Scientist: The target is Ribonucleases P/MRP subunit Pop8-like domain-containing protein, from Agaricomycetes: MQHPFRSDYHYILLSVSPPNVDALALRKKLQDALTQSFGLTSSSIFIDILWIADKGEQFVIRVNKEDGAKLLAAIVAWSDPPRFSLVKESPFLPSLLQEGA

The starting nanobody, numbered sequentially along its chain, is: QVQLVESGGGVVQAGGSLRLSCAASGSTDNILSMAWYRQAPGNVRRLVAAIEVADGSTNYEDSVRGRFTISRDNAENTVSLQMNSLKPEDTAIYYCNVYVFDPGIYQLQASWGQGTQVTVSS

Backbone model:
Amino acid sequence: MQHPFRSDYHYILLSVSPPNVDALALRKKLQDALTQSFGLTSSSIFIDILWIADKGEQFVIRVNKEDGAKLLAAIVAWSDPPRFSLVKESPFLPSLLQEGA
Amino acid sequence: QVQLVESGGGVVQAGGSLRLSCAASGSTDNILSMAWYRQAPGNVRRLVAAIEVADGSTNYEDSVRGRFTISRDNAENTVSLQMNSLKPEDTAIYYCNVYVFDPGIYQLQASWGQGTQVTVSS
Repeated sequence: MQHPFRSDYHYILLSVSPPNVDALALRKKLQDALTQSFGLTSSSIFIDILWIADKGEQFVIRVNKEDGAKLLAAIVAWSDPPRFSLVKESPFLPSLLQEGA
Repeated sequence: QVQLVESGGGVVQAGGSLRLSCAASGSTDNILSMAWYRQAPGNVRRLVAAIEVADGSTNYEDSVRGRFTISRDNAENTVSLQMNSLKPEDTAIYYCNVYVFDPGIYQLQASWGQGTQVTVSS
């Protein structure tokens, strides 16, 4: 089924402190940060977790391109643990990840 | 695991066209992206084009934008790269790549083809 031209996705590699391997907890805290900064209208922003490091110190998310700036602003403003930091971002999943073997 | 089989490489004169094809088989249910990379002698492997399985959106390295087209056949898990207006600097080994997501453990695994040589003569 063809859909209209859509915005590209945006992929973001984040660090988190303290580390956490629980994808549901990570997603909830990111959504809490969005709600704190932009209110309940941010509830339509989806956050897909695609990868979590074995120790939980980093993870990769996928969001709509138009929502990337809001998410990054929200985590900068977020004052509670866990603390999130931007490591890397890209519109291309393969270019976000290290070269594969 | 996913196995990738590339085809379509060869020798062509500058300004010519080639179509690369890559068929994925095996555990293909959670492929998130399919892509082409290339590696010229003495250089690192670099992304050329990628296609998102979820929404069909495509992305290209600037040097190939407008000349190369990536496309995917959903029914056969085949990705193709139509390369038009080829230049000598496009000479490289071209590799097919997929990333497969495992939702049970939130891991991504890369699979790579063996590569197919493209040589563009002036």

Colleague: The structures and binding effects are all model predictions, so experiments might show something different.

Scientist: What does Y99L/F101K do in the nanobody's CDR3?

Colleague: The modelled interaction gets weaker. Two aromatic side chains go, but neither design docks reliably, so contacts can't tell us why.

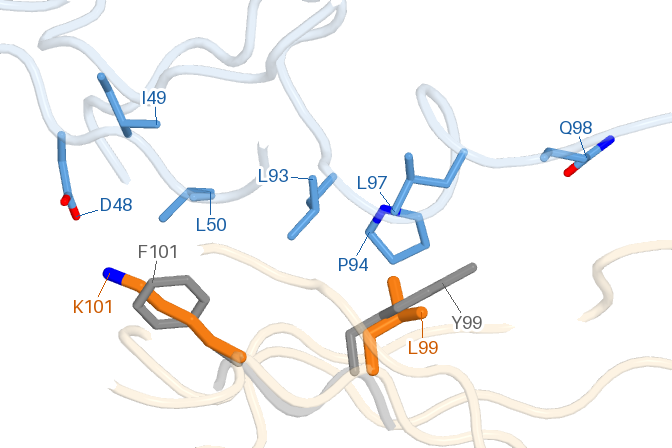
Y99L/F101K near target D48, L50 and P94, with old side chains gray, new ones orange and target residues blue. In every panel, a dashed line is a polar contact in that particular model; the text counts only contacts that most of the models share.

Scientist: And L32R/A35P, in CDR1?

Colleague: Predicted binding weakens. Arginine adds charge and proline restricts the backbone, but the placement remains too uncertain to blame either.

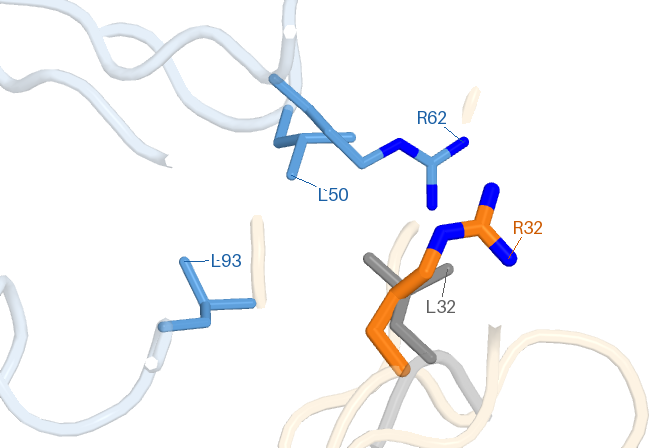
L32R with target L50, R62 and L93.

Scientist: What about A54L/Y99L, in CDR2 and CDR3?

Colleague: That also weakens the modelled interaction, with no dependable pose to explain it.

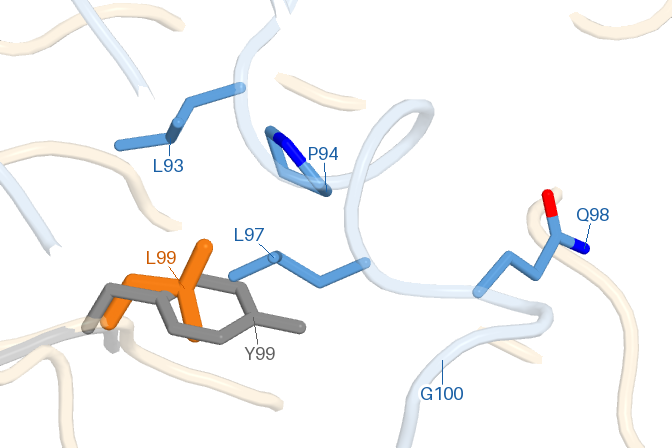
Y99L with target L93, P94 and L97.

Scientist: How does F101V/Y106K fare?

Colleague: It is predicted to bind more weakly. CDR3 loses two rings, though where they would sit is unresolved.

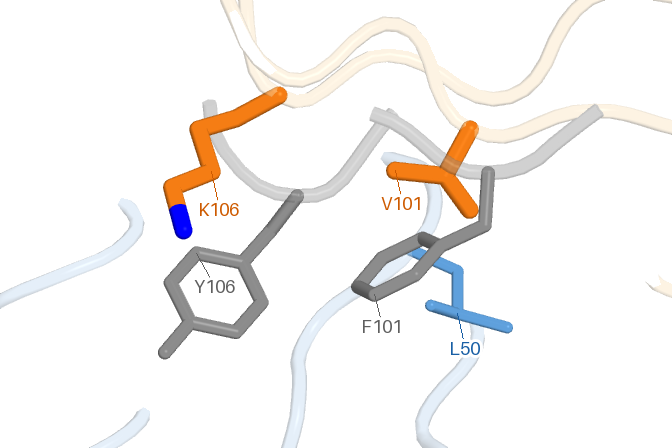
F101V/Y106K with target L50, the old binder laid onto the new pose.

Scientist: What happens with T58Y/N59A, in CDR2?

Colleague: The modelled interaction gets much stronger, and this becomes the parent. A well-defined pose appears: Y58 lies against target P4 and hydrogen-bonds to its backbone, while A59 rests on target F92. A ring against proline and a methyl against phenylalanine both make chemical sense, but their contributions aren't separated.

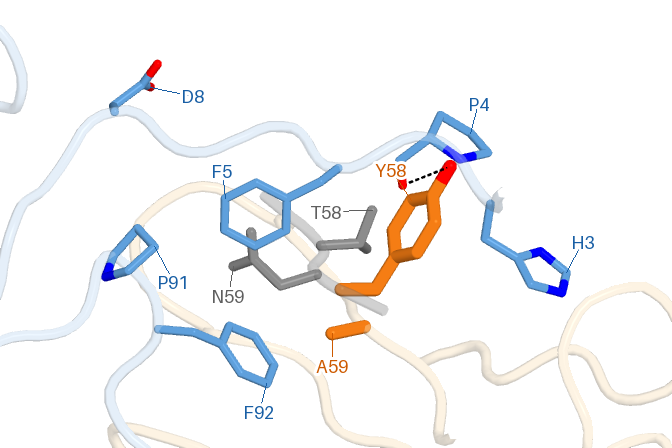
T58Y/N59A with target H3, P4, F5 and F92.

Scientist: From that parent, what about F101Y/Y106M?

Colleague: Predicted binding gets much weaker. Y101 keeps phenylalanine's packing on target L50 and adds a hydrogen bond to the target's I49 backbone. M106 still touches target A23 and I49, but loses tyrosine's packing and backbone pairing with target I52. That loss may outweigh the gains, which include new contacts from binder Q107 and L108.

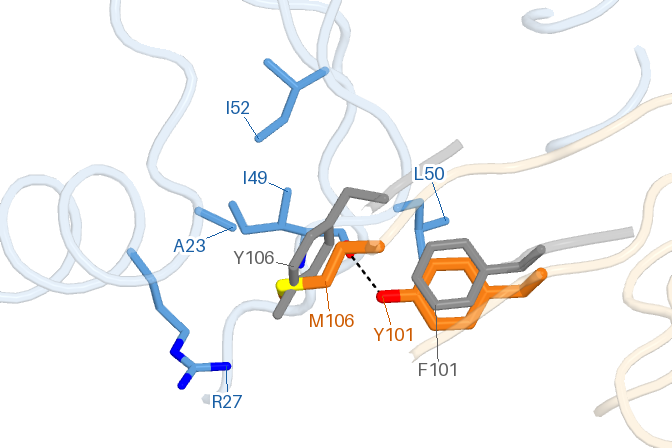
F101Y/Y106M with target A23, I49, L50 and I52.

Scientist: And E52M/S57A in CDR2?

Colleague: The modelled interaction is about the same, so the parent stays. Methionine keeps glutamate's packing on target Y11, F92 and L93, without its hydrogen bonds to Y11 and the L93 backbone. A57 gives up serine's bond to the target's R6 backbone and lies against target S7 and F92. Nonpolar contact perhaps offsets the missing bonds.

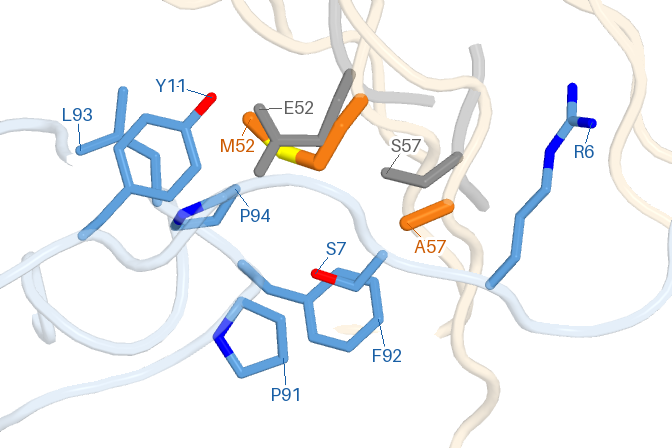
E52M/S57A with target R6, S7, Y11, F92 and L93.

Scientist: What does L32I/D55N do?

Colleague: Binding weakens in the prediction. I32 in CDR1 meets target L93, as leucine did. In CDR2, asparagine removes a like-charge pairing with target D8, which sounds helpful. However, D55 also hydrogen-bonded with target R6 and the D8 backbone and packed on D8 and Y9. N55 only grazes that stretch and the pose shifts, suggesting those contacts outweigh the repulsion.

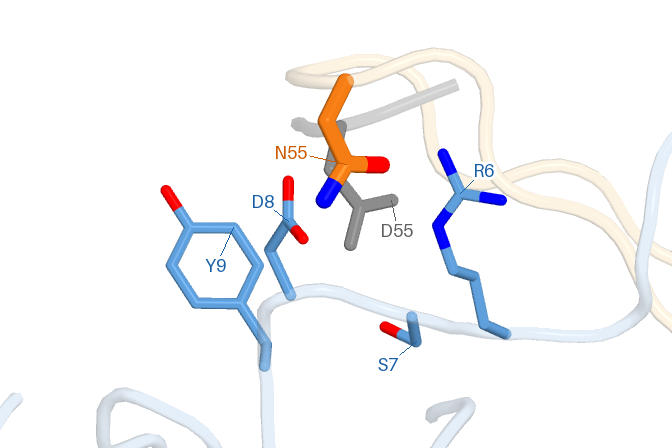
D55N with target R6, S7, D8 and Y9.

Scientist: How about S57T/Y58W?

Colleague: The modelled interaction becomes far weaker. T57 moves from target R6 to F92, and tryptophan spreads over target Q2, H3 and P4. Both hydrogen bonds to the target backbone, at R6 and P4, disappear, and extra ring surface apparently can't compensate.

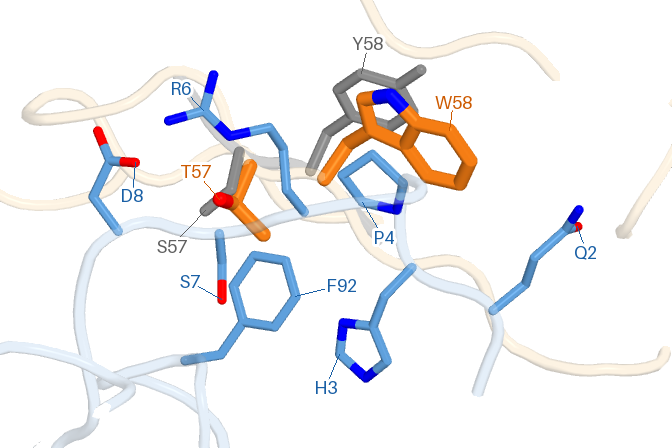
S57T/Y58W with target Q2, H3, P4, R6 and F92.

Scientist: What comes of A59N/F101R?

Colleague: Predicted binding is probably weaker, so neither is kept. N59 still touches target F92, now with a polar side chain. R101 trades packing on target L50 for a salt bridge with target D48, near the like-charged target R62. The pose also shifts, making the cause hard to assign.

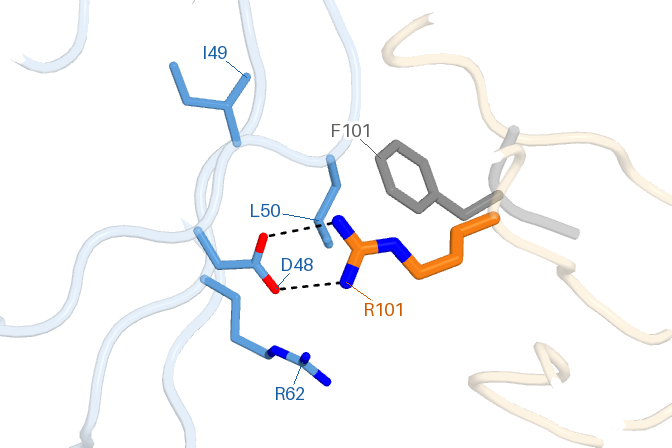
F101R with target D48, I49, L50 and R62.

Scientist: And S33E/Y58K?

Colleague: That greatly weakens the modelled interaction, and the pose becomes unreliable. S33 in CDR1 sat against target P94, and Y58 against target P4. Charged side chains may suit both proline surfaces poorly.

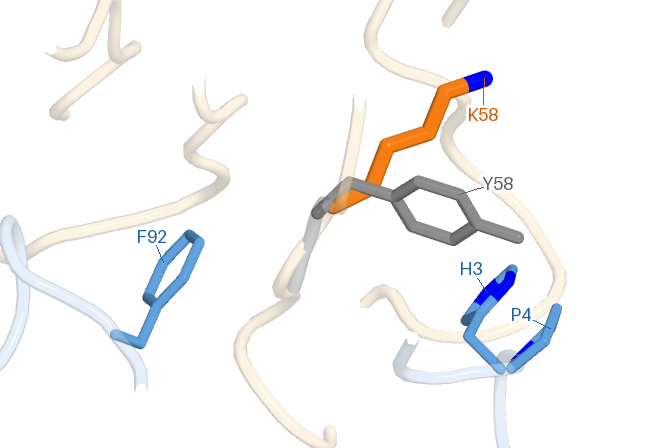
Y58K with target H3, P4 and F92, the variant laid onto the earlier pose.

Scientist: What about S57Q/F101I?

Colleague: Predicted binding falls sharply, again without a trustworthy pose. Glutamine may be too long for serine's place beside target R6, or isoleucine may fit target L50 less well than phenylalanine.

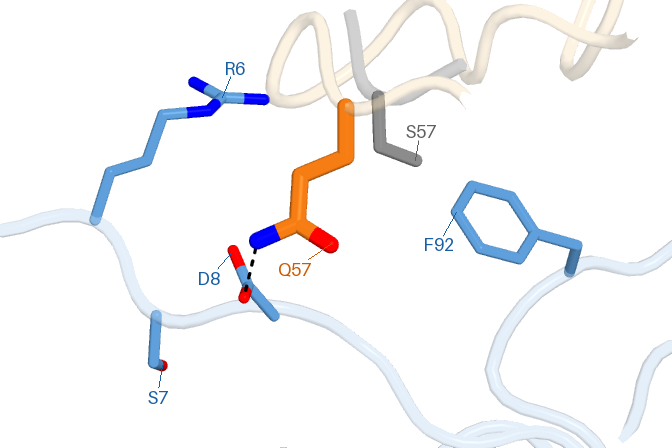
S57Q with target R6, S7, D8 and F92.

Scientist: How does A50V/E52M fare in CDR2?

Colleague: The modelled interaction gets stronger, making this the new parent. Valine puts more nonpolar bulk where alanine met target F92 and P94. M52 again covers target Y11, F92 and L93 without glutamate's hydrogen bonds, while binder Y99 and L108 gain contact with target P94 and L93, respectively. Since E52M with S57A changed little, the benefit may come from valine or from the pair filling this hydrophobic patch together.

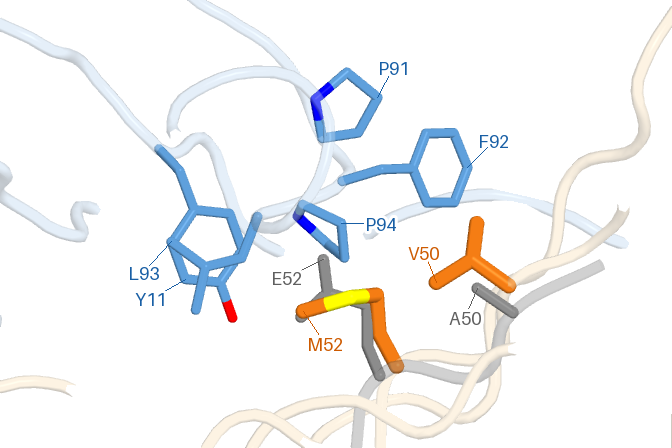
A50V/E52M with target Y11, F92, L93 and P94.

Scientist: With those in place, what does D55Y/S57P do?

Colleague: It makes predicted binding much weaker, and no clear docking survives. D55 was bonded to the target's D8 backbone, and S57 now lay against target S7. A bulky ring and a rigid proline could each distort this part of CDR2.

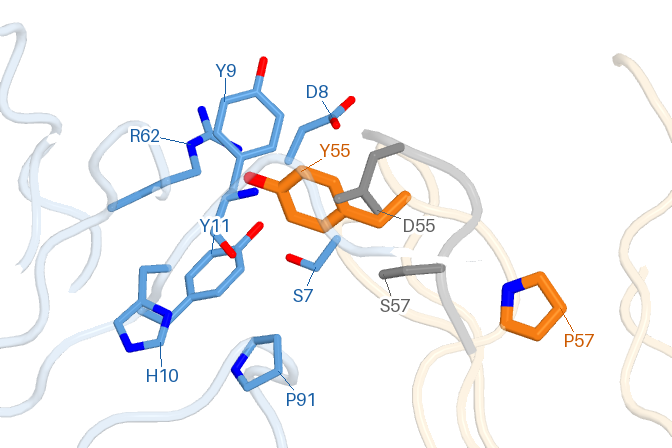
D55Y/S57P with target S7, D8 and Y9, the variant laid onto the earlier pose.

Scientist: And G56D/F101R?

Colleague: The modelled interaction strengthens, and both mutations carry forward. D56 only brushes target P4, where glycine had no steady contact. R101 retains phenylalanine's packing on target L50, adding a salt bridge with target D48 and a hydrogen bond to the target's I49 backbone, despite nearby target R62.

Arginine plausibly fits because its stem packs while its tip pairs with the acid. Alongside A59N it lacked the packing and backbone bond, so context seems to matter. D56 may contribute too.

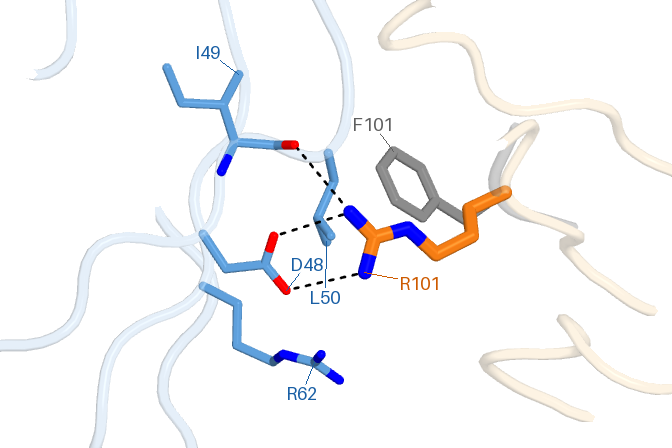
F101R with target D48, I49, L50 and R62.

Scientist: What happens with the reversions D56G/Y58T?

Colleague: Predicted binding gets weaker. Glycine gives up only a glancing contact. In this parent, Y58 packs on target H3 and F5 and hydrogen-bonds to the H3 backbone, whereas threonine scarcely touches target F92. Losing tyrosine's reach is the likelier cause.

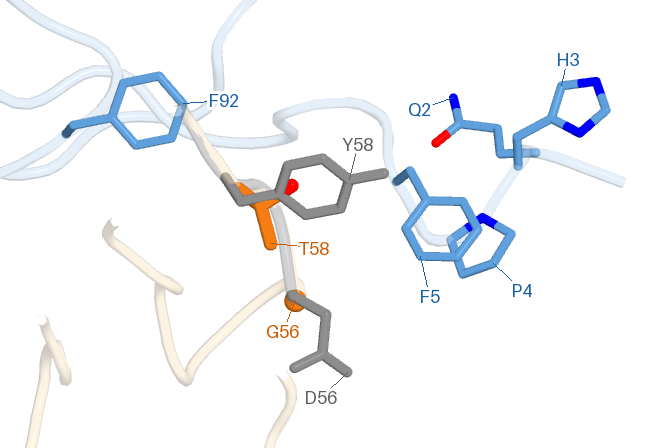
D56G/Y58T with target H3, P4, F5 and F92.

Scientist: What about Y106I/Q107W in CDR3?

Colleague: The modelled interaction is far weaker. I106 merely skims target I49 and L50. W107 takes up packing on target A23 and I52, but the hydrogen bonds from both positions to the I52 backbone vanish. The pose shifts, and binder M52 and D55 lose contacts too. As with M106, binder L108 gains a backbone bond to target L50, suggesting the loop settles differently.

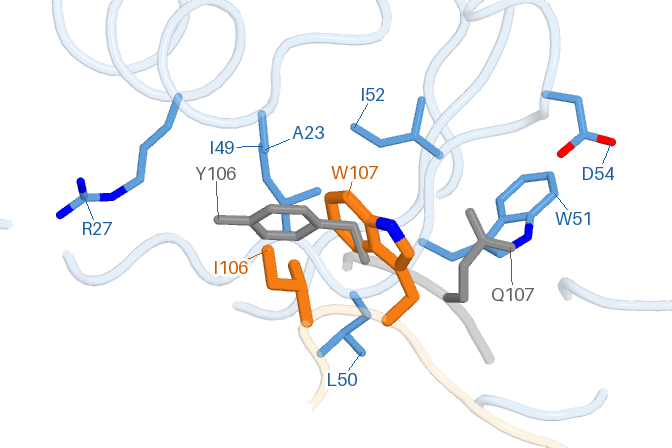
Y106I/Q107W with target A23, I49, L50 and I52.

Scientist: And Y58L/Y99M?

Colleague: Predicted binding weakens greatly. L58 loses tyrosine's hold on target H3 and F5 and hardly reaches target F92. M99 in CDR3 keeps contact with target L97 but loses target P94, and binder M52 and L108 also shed packing. Hydrophobicity alone doesn't seem to replace these rings.

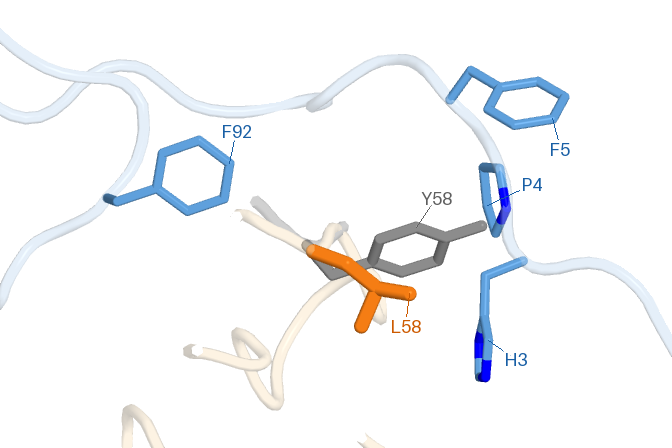
Y58L with target H3, P4, F5 and F92.

Scientist: Which design is best overall?

Colleague: The one carrying A50V/E52M/G56D/T58Y/N59A/F101R, with a confident interface and far stronger predicted binding than the start: QVQLVESGGGVVQAGGSLRLSCAASGSTDNILSMAWYRQAPGNVRRLVAVIMVADDSYAYEDSVRGRFTISRDNAENTVSLQMNSLKPEDTAIYYCNVYVRDPGIYQLQASWGQGTQVTVSS

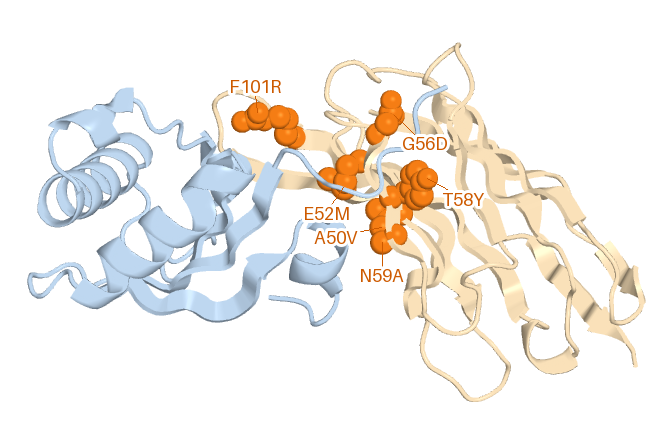
The final complex, target pale blue and binder pale orange, with side chains that differ from the start as orange spheres.

Scientist: So what does this target want from a binder?

Colleague: The predictions favor covering three areas, though the paired mutations leave individual roles inferred. The target's hydrophobic patch around Y11, F92, L93 and P94 suits nonpolar V50, M52 and A59 on the binder, with L32, S33 and Y99 alongside.

The target's N-terminal loop suits hydrogen-bonding partners: binder Y58, offering a ring and a hydroxyl, a small S57, and D55 despite the nearby negative charge.

Along the target's D48 to I52 strand, the predictions favor binder R101 for both salt bridge and packing, Y106 and Q107 bonded to the I52 backbone, and L108 against L50 and W51.

They argue against replacing the tyrosines at binder 58, 99 and 106, enlarging binder 55 or 57, and giving up bonds to the target backbone just to add bulk.